The target was acylphosphatase from Hyphomicrobiales, a small enzyme that hydrolyses acyl phosphates. The site lay mainly on helices, where acidic and amide side chains mixed with hydrophobic patches.

Target sequence: MIANVIRHVVFRGRVQGVGFRDFVLEEAAQQGLEGWVRNRADRVSVEAVFSGPGDVVATVIEVCRMGPPAARVDALDQRDGTTQELALGQPGSFVRVPTL

Starting antibody Fv: VH: DVQLQESGPSLVKPSQTLSLTCSVTGDSIKKYAWSWIRKFPGNRLEYMGYVNNSGDTGYNPSLKSRISITRDTSKNQYYLDLNSVTTEDTATYYCANKGGSYWGQGTLVTVSA VL: DIVLTQSPATLSVTPGNSVSLSCRASQSVFIALHWYQQKSHESPRLLIKYAKMLASGIPSRFSGSGSGTDFTLSINSVETEDFGMYFCQQQYGQHNTFGGGTKLEIK

Backbone model:
């Protein structure tokens, strides 16, 4: 069993208003990941926190880099997330949280 | 442990609506996206559509005018309605999560006068 | 629509030998390509997700490779329980699709 990780990710580019948050939510939920996704107030970023087995988390982040057809991810910043960051969501699920 | 089971009629007459239920146990259906898939005689699989975590749907364009996928989170069930069936809709129907890890056992539906 | 073309349609193999099954997409599906096995009178069984990630409980003799438009499922040292149908599925486009399948049969 691969240990769980928490990853904090910021997708930058044409990622708002193009169905990107729904895409991220759907991909993460299908793989049983915990975490959340939100728009950033800068209008060019989507922020997400993913928690789950390390290989699954890495794969979902890679799929989200491609995004839905209308989106374009120009840059991706990621780092280890914290349990406090993960706690913004709901335990055991992947959810949308308010724009910040 | 997540388990899925299809239920509904095994025989439907042409022009009627085929209605199937998928009962899910072991977890809440709100957490995942859920699909209907069918297998025709001759081993061809067709993806029919899904309902996602938000309750939104996506349908196979060839079925879009006839298909409806809905869910009832209080009963932990989701549903397939396929209108105006013909003999070409005879198939084994499966419910599954969209990720493909969990499948029902399948139910054969025959469309015949 | 994204069409998935599987080849060969039928593959005859002696148990113990290795095989590769091909799935080609009409346009890029990135890594959103999954492989299923379906034996007679059974539901499909997920083998490989995201082109190369082994699904839970699947033997390591199964492996997947590829990205974009060309994908391969490999079975190292085929066992008698491996005979049946194999399907690829893409989940990248707006409409999920399956390939037409490859039948793996005993030679």
């Amino acid at each position: 069993m691969i240990a769980n990780v928490i990853r904090h990710v910021v997708f930058r580019g044409r990622v708002q208003g193009v169905g990107f948050r729904d895409f991220v939510l759907e991909e993460a939920a299908q793989q049983g990941l915990e975490g959340w996704v939100r728009n950033r107030a800068d209008r060019v970023s989507v922020e997400a926190v993913f928690s789950g087995p390390g290989d699954v988390v890495a794969t979902v982040i890679e799929v989200c880099r491609m995004g839905p057809p209308a989106a374009r991810v120009d840059a991706l910043d990621q780092r280890d997330g914290t349990t406090q960051e993960l706690a913004l969501g709901q335990p055991g699920s992947f959810v949308r949280v308010p724009t910040l | 442990d997540v388990q899925l089971q299809e239920s509904g009629p095994s025989l439907v007459k042409p022009s009627q609506t085929l209605s199937l239920t998928c009962s899910v146990t072991g977890d809440s259906i709100k957490k995942y996206a859920w699909s209907w898939i069918r297998k025709f005689p001759g081993n061809r699989l067709e993806y029919m559509g899904y309902v996602n975590n938000s309750g939104d749907t996506g349908y196979n364009p060839s079925l879009k005018s006839r298909i409806s996928i809905t869910r009832d989170t209080s009963k932990n069930q989701y549903y397939l309605d396929l209108n105006s069936v013909t003999t070409e809709d005879t198939a084994t129907y499966y419910c599954a999560n969209k990720g493909g890890s969990y499948w029902g056992q399948g139910t054969l539906v025959t469309v015949s006068a | 629509d994204i069409v998935l073309t599987q080849s060969p349609a039928t593959l005859s193999v002696t148990p113990g030998n290795s095989v590769s099954l091909s799935c080609r997409a009409s346009q890029s599906v990135f890594i959103a390509l999954h492989w299923y096995q379906q034996k007679s009178h059974e539901s499909p069984r997920l083998l490989i997700k995201y082109a190369k990630m082994l699904a839970s409980g699947i033997p390591s003799r199964f492996s997947g490779s590829g990205s974009g438009t060309d994908f391969t499922l490999s079975i190292n040292s085929v066992e008698t329980e491996d005979f049946g149908m194999y399907f690829c599925q893409q989940q990248y486009g707006q409409h999920n699709t399956f390939g037409g399948g490859t039948k793996l049969e005993i030679k």

Residues are numbered sequentially along each chain, not by an antibody scheme. All structures and binding changes were computed predictions, and none was measured.

## Step 1: Heavy-chain N52D and N53S, light-chain F30S

Heavy-chain N52 grazed target E26, heavy-chain N53 rested on target L25, and light-chain F30 covered target E62, V63 and M66. For this variant, predicted affinity fell sharply relative to the starting baseline, and no reliable pose emerged. Placing an acid beside E26 or removing the aromatic ring could each have contributed.

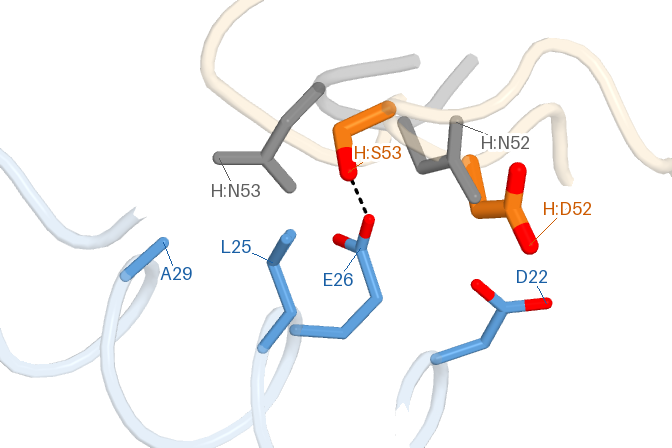
Heavy-chain N52D and N53S near target D22, L25, E26 and A29, with old side chains gray, new ones orange and target residues blue. Only one of the repeated predictions is pictured each time, with dashes for its possible hydrogen bonds; the text follows the consensus of the predictions, so the two can differ.

## Step 2: Heavy-chain A33S, light-chain Y50K

Heavy-chain A33 just reached target Q30. Light-chain Y50 hydrogen-bonded to target E27 and Q31 and lay against Q31, T59 and V63. Modelled affinity turned out far lower, with the binder's placement uncertain. Lysine probably could not replace tyrosine's combination of broad ring and hydroxyl.

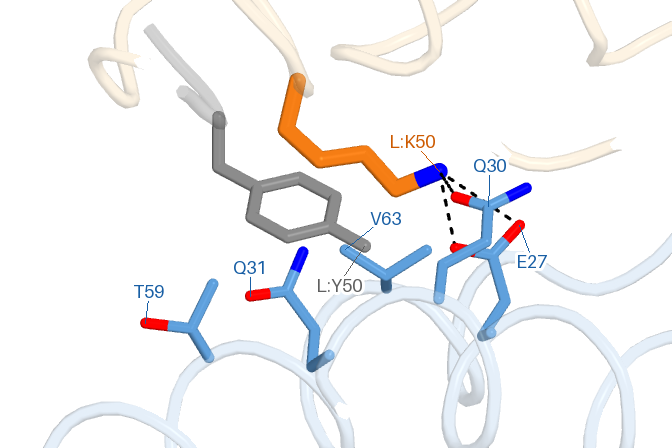
Light-chain Y50K near target E27, Q31, T59 and V63.

## Step 3: Heavy-chain A33P and G99A, light-chain Q94E

Heavy-chain A33 brushed target Q30, to which heavy-chain G99 made a backbone hydrogen bond. Light-chain Q94 had no lasting contact. The mutations were predicted to make the antibody bind better, and this became the baseline.

The proline packed against target A29 and Q30, and the new alanine against Q30. Light-chain E94 stayed unengaged, and light-chain Y92 lost its packing on target M66. Compact nonpolar contact around Q30 plausibly explained the gain, though no mutation was isolated.

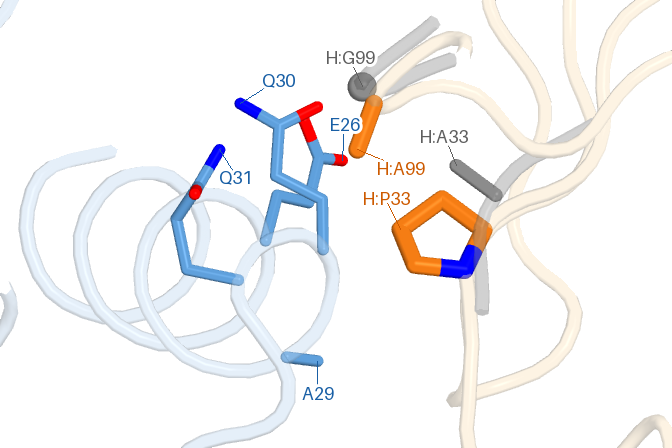
Heavy-chain A33P and G99A near target A29 and Q30.

## Step 4: Heavy-chain Y32F, light-chain K49V and Y50S

Heavy-chain Y32 skimmed target A29 and G32. Light-chain K49 and Y50 both hydrogen-bonded to target Q31, the tyrosine also engaging target E27, T59 and V63. Computed affinity dropped far below the baseline. No dependable complex was obtained, perhaps because the shorter side chains left Q31 without these partners.

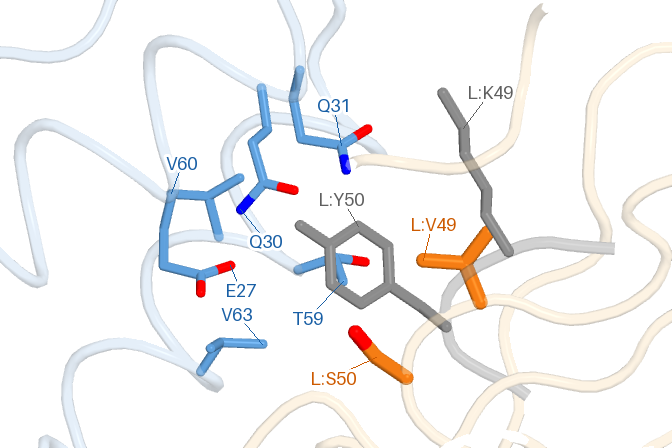
Light-chain K49V and Y50S near target E27, Q31, T59 and V63.

## Step 5: Heavy-chain Y32D, light-chain Y50I

Heavy-chain Y32 sat lightly against target A29 and G32, while light-chain Y50 spanned target E27, Q31, T59 and V63. Predicted affinity came out much lower, without a trustworthy pose. Lysine, serine and isoleucine had all accompanied large losses, suggesting a need for light-chain Y50, although it was never mutated alone.

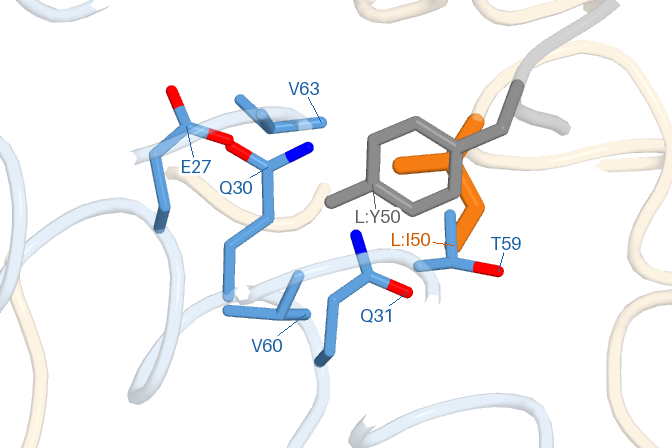
Light-chain Y50I near target E27, Q31, T59 and V63.

## Step 6: Heavy-chain P33A, N52S and A99L

Heavy-chain P33 contacted target A29 and Q30, heavy-chain N52 hydrogen-bonded to target E26, and heavy-chain A99 lay against target Q30. The mutations made the antibody bind far worse in the prediction.

The leucine still met Q30, but the pose shifted, and the new alanine and serine only grazed E26. Heavy-chain Y50 lost its hold on target E26, as did heavy-chain N53 on target A29. Leucine's bulk or the missing proline may have displaced the loops.

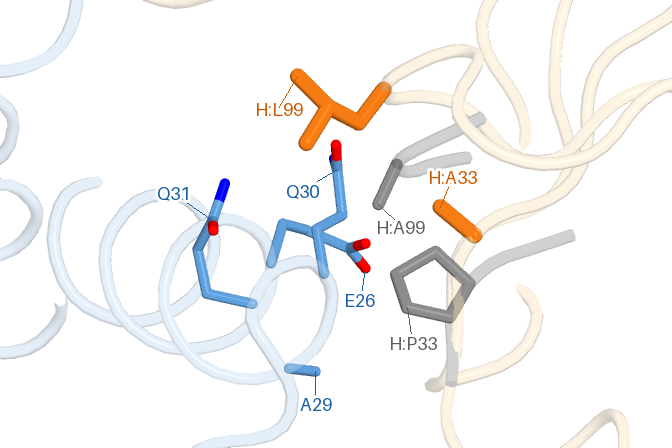
Heavy-chain P33A and A99L near target E26, A29 and Q30.

## Step 7: Heavy-chain N52D, light-chain A51V and Q91F

Heavy-chain N52 hydrogen-bonded to target E26 and light-chain Q91 to target Q30, while light-chain A51 had no stable contact. Expected affinity fell steeply, and the binder could not be placed reliably. Aspartate may have repelled E26, and a phenylalanine side chain could not supply glutamine's hydrogen bond.

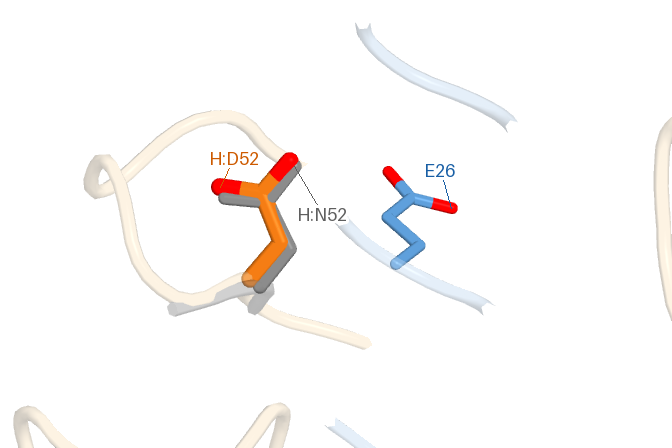
Heavy-chain N52D near target E26, with the variant laid onto the earlier design's pose.

## Step 8: Heavy-chain N53K and D56R

Heavy-chain N53 touched target L25 and A29 and hydrogen-bonded to the backbone of target F94. Heavy-chain D56 formed a salt bridge with target R96 but sat near the like-charged target D22. Modelled affinity turned out higher, and both mutations entered the baseline.

The lysine kept asparagine's contacts and added a backbone hydrogen bond to target E26, while the arginine scarcely reached D22. Hydrogen bonding to E26 passed from heavy-chain Y50 and N52 to heavy-chain S54, and light-chain I31 gained packing on target E62. A more positive loop probably suited this acidic patch.

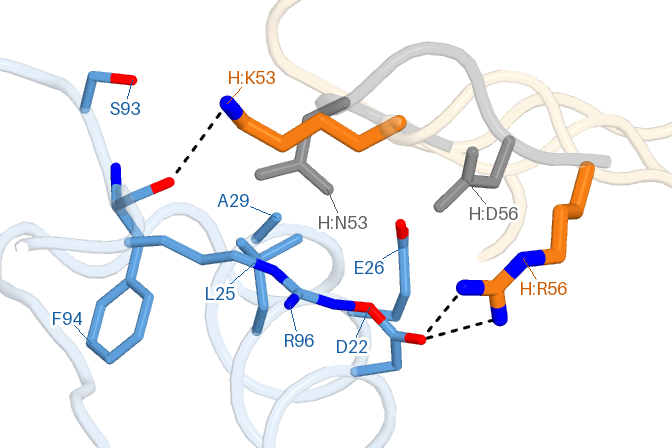
Heavy-chain N53K and D56R near target D22, L25, E26, F94 and R96.

## Step 9: Heavy-chain A99H, light-chain M53F

Heavy-chain A99 rested on target Q30, and light-chain M53 lay across target D55, V56 and T59. The pair was predicted to make binding far worse, leaving no credible pose. Rigid rings may have fitted poorly where a small alanine and a flexible methionine had sat.

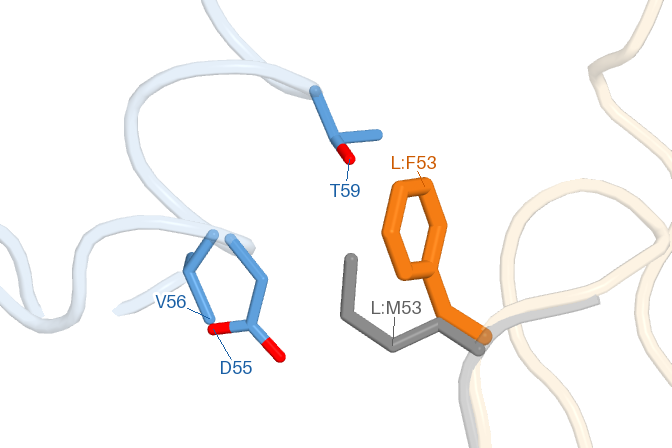
Light-chain M53F near target D55, V56 and T59, overlaid on the earlier design's pose.

## Step 10: Heavy-chain I29V and N52S, light-chain A51V

Of the original residues, only heavy-chain N52 touched the target steadily, at E26. Computed affinity fell far below the baseline, and the pose was unresolved. The contacts did not explain so large a loss.

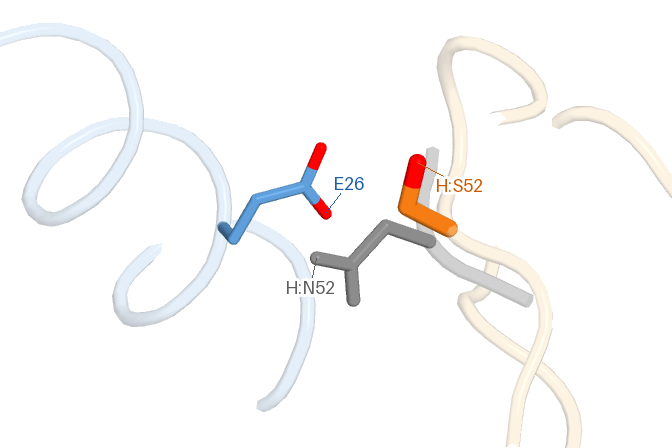
Heavy-chain N52S near target E26, overlaid on the earlier design's pose.

## Step 11: Heavy-chain K53I, light-chain F30L and I31K

Heavy-chain K53 engaged target L25, E26, A29 and F94. Light-chain F30 met target E62 and M66, and light-chain I31 met target E62 and V63. Predicted affinity came out lower.

The new isoleucine held only E26, the leucine only M66, and the new lysine nothing steadily. Heavy-chain S54 also lost a hydrogen bond to target E26. Thinner packing by both chains was the likely cost.

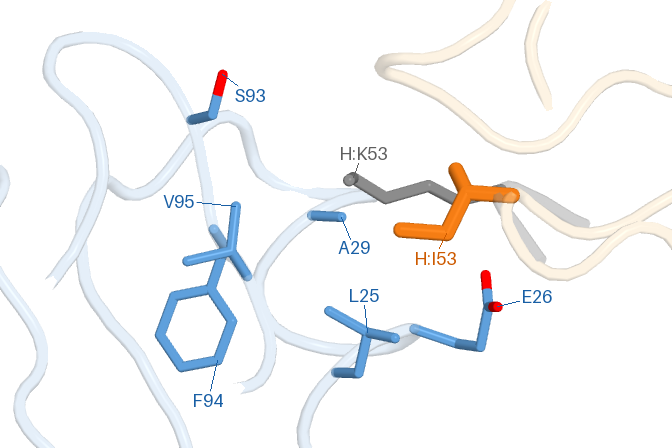
Heavy-chain K53I near target L25, E26, A29 and F94.

## Step 12: Heavy-chain K53N, light-chain N96L

Heavy-chain K53 packed against target L25 and A29 and hydrogen-bonded to E26 and F94, whereas light-chain N96 had no persistent contact. The mutations made modelled binding worse.

The restored asparagine only brushed those residues. Heavy-chain N52 replaced heavy-chain S54 in bonding to target E26, and light-chain I31 left target E62. The loop seemed to have loosened, possibly through an indirect effect of the leucine.

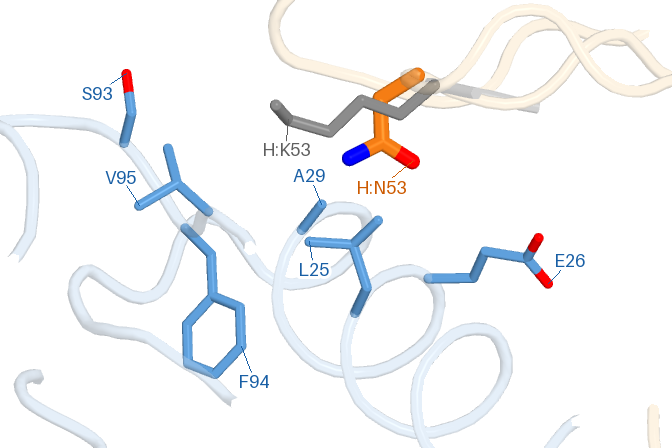
Heavy-chain K53N near target L25, E26, A29 and F94.

## Step 13: Heavy-chain K53N and G58A

Heavy-chain K53 again started against target L25, E26, A29 and F94, and heavy-chain G58 had no regular target partner. Predicted affinity stayed about level, so the baseline was kept.

Here the asparagine retained L25, A29 and F94. Heavy-chain Y50 and N52 took over target E26 from heavy-chain S54, and heavy-chain K98 lost its packing on target Q30. Lysine thus appeared dispensable at heavy-chain position 53, casting suspicion on light-chain N96L in step 12.

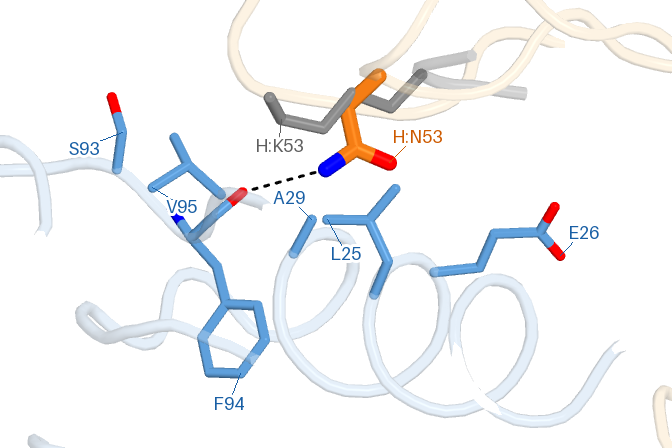
Heavy-chain K53N beside target L25, E26, A29 and F94.

## Step 14: Heavy-chain A99L, light-chain Q91F and Y92T

Heavy-chain A99 packed against target Q30, light-chain Q91 hydrogen-bonded to it, and light-chain Y92 grazed target M66. Expected affinity turned out much lower, with no convincing pose. Bulky hydrophobic groups probably crowded Q30 while depriving it of a polar partner.

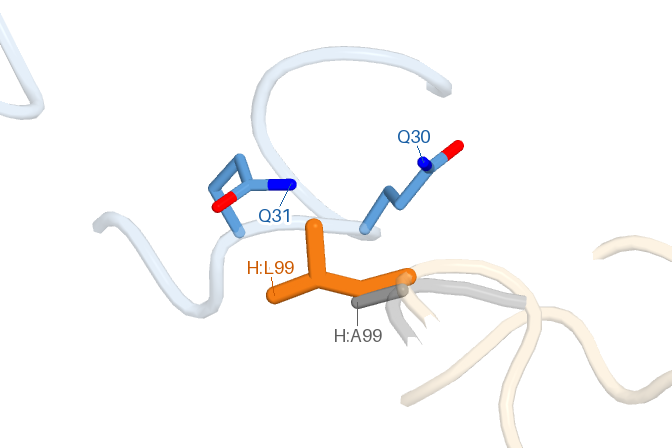
Heavy-chain A99L near target Q30 and Q31, overlaid on the earlier design's pose.

## Step 15: Heavy-chain N52S and K53N, light-chain L54R

Heavy-chain N52 lay against target E26, heavy-chain K53 contacted target L25, E26, A29 and F94, and light-chain L54 had no stable contact. The mutations were predicted to make the antibody bind better, and they were carried forward.

The serine packed against E26 and the asparagine against A29, while light-chain R54 remained unengaged. Heavy-chain R56 gained packing on target D22 and a salt bridge to E26, which also hydrogen-bonded to heavy-chain Y50. Heavy-chain S54 released target E26, and light-chain I31 released target E62. Better charge pairing may have driven the gain, but heavy-chain N52S had also appeared in large losses, so any benefit from it likely depended on context.

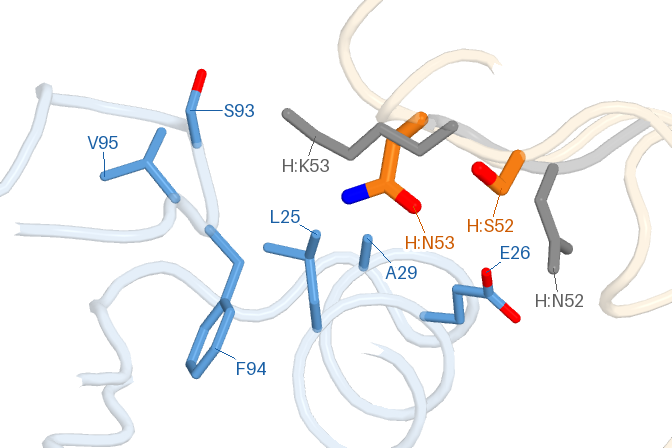
Heavy-chain N52S and K53N near target L25, E26, A29 and F94.

## The resulting design

Step 15 gave the best design, with a confidently modelled interface and far better predicted binding than the start. It carried heavy-chain A33P, N52S, D56R and G99A, and light-chain L54R and Q94E.

Final sequences: VH: DVQLQESGPSLVKPSQTLSLTCSVTGDSIKKYPWSWIRKFPGNRLEYMGYVSNSGRTGYNPSLKSRISITRDTSKNQYYLDLNSVTTEDTATYYCANKAGSYWGQGTLVTVSA VL: DIVLTQSPATLSVTPGNSVSLSCRASQSVFIALHWYQQKSHESPRLLIKYAKMRASGIPSRFSGSGSGTDFTLSINSVETEDFGMYFCQQQYGEHNTFGGGTKLEIK

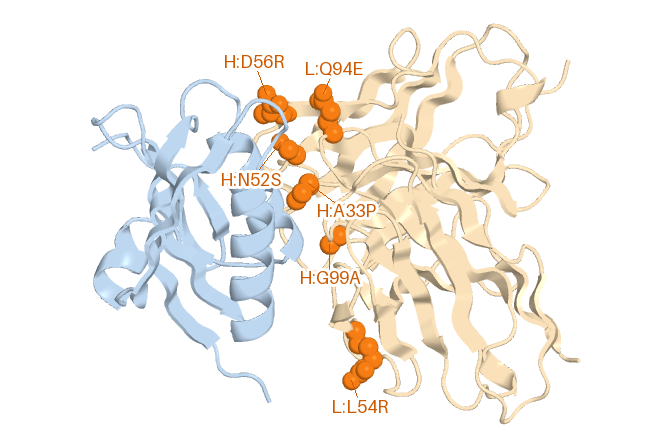
The whole final complex, with the target pale blue, the binder pale orange and side chains that differ from the start as orange spheres.

On the heavy chain, the predictions favored positive and polar groups facing target D22 and E26, supplied by heavy-chain R56, Y50 and S52. Against target A29 and Q30, they favored compact residues: heavy-chain P33, N53 and A99.

On the light chain, they favored keeping K49 and aromatic Y50 as hydrogen-bond partners for target Q31, with the tyrosine also bonding to target E27. Hydrophobic light-chain F30 and I31 covered the target patch of E62, V63 and M66, and flexible light-chain M53 covered target D55, V56 and T59.

The predictions disfavored aspartate at heavy-chain position 52, bulk at heavy-chain position 99, light-chain A51V and Q91F, and replacement of light-chain F30 or Y50. Each of these cautions was inferred from mutations made in combination.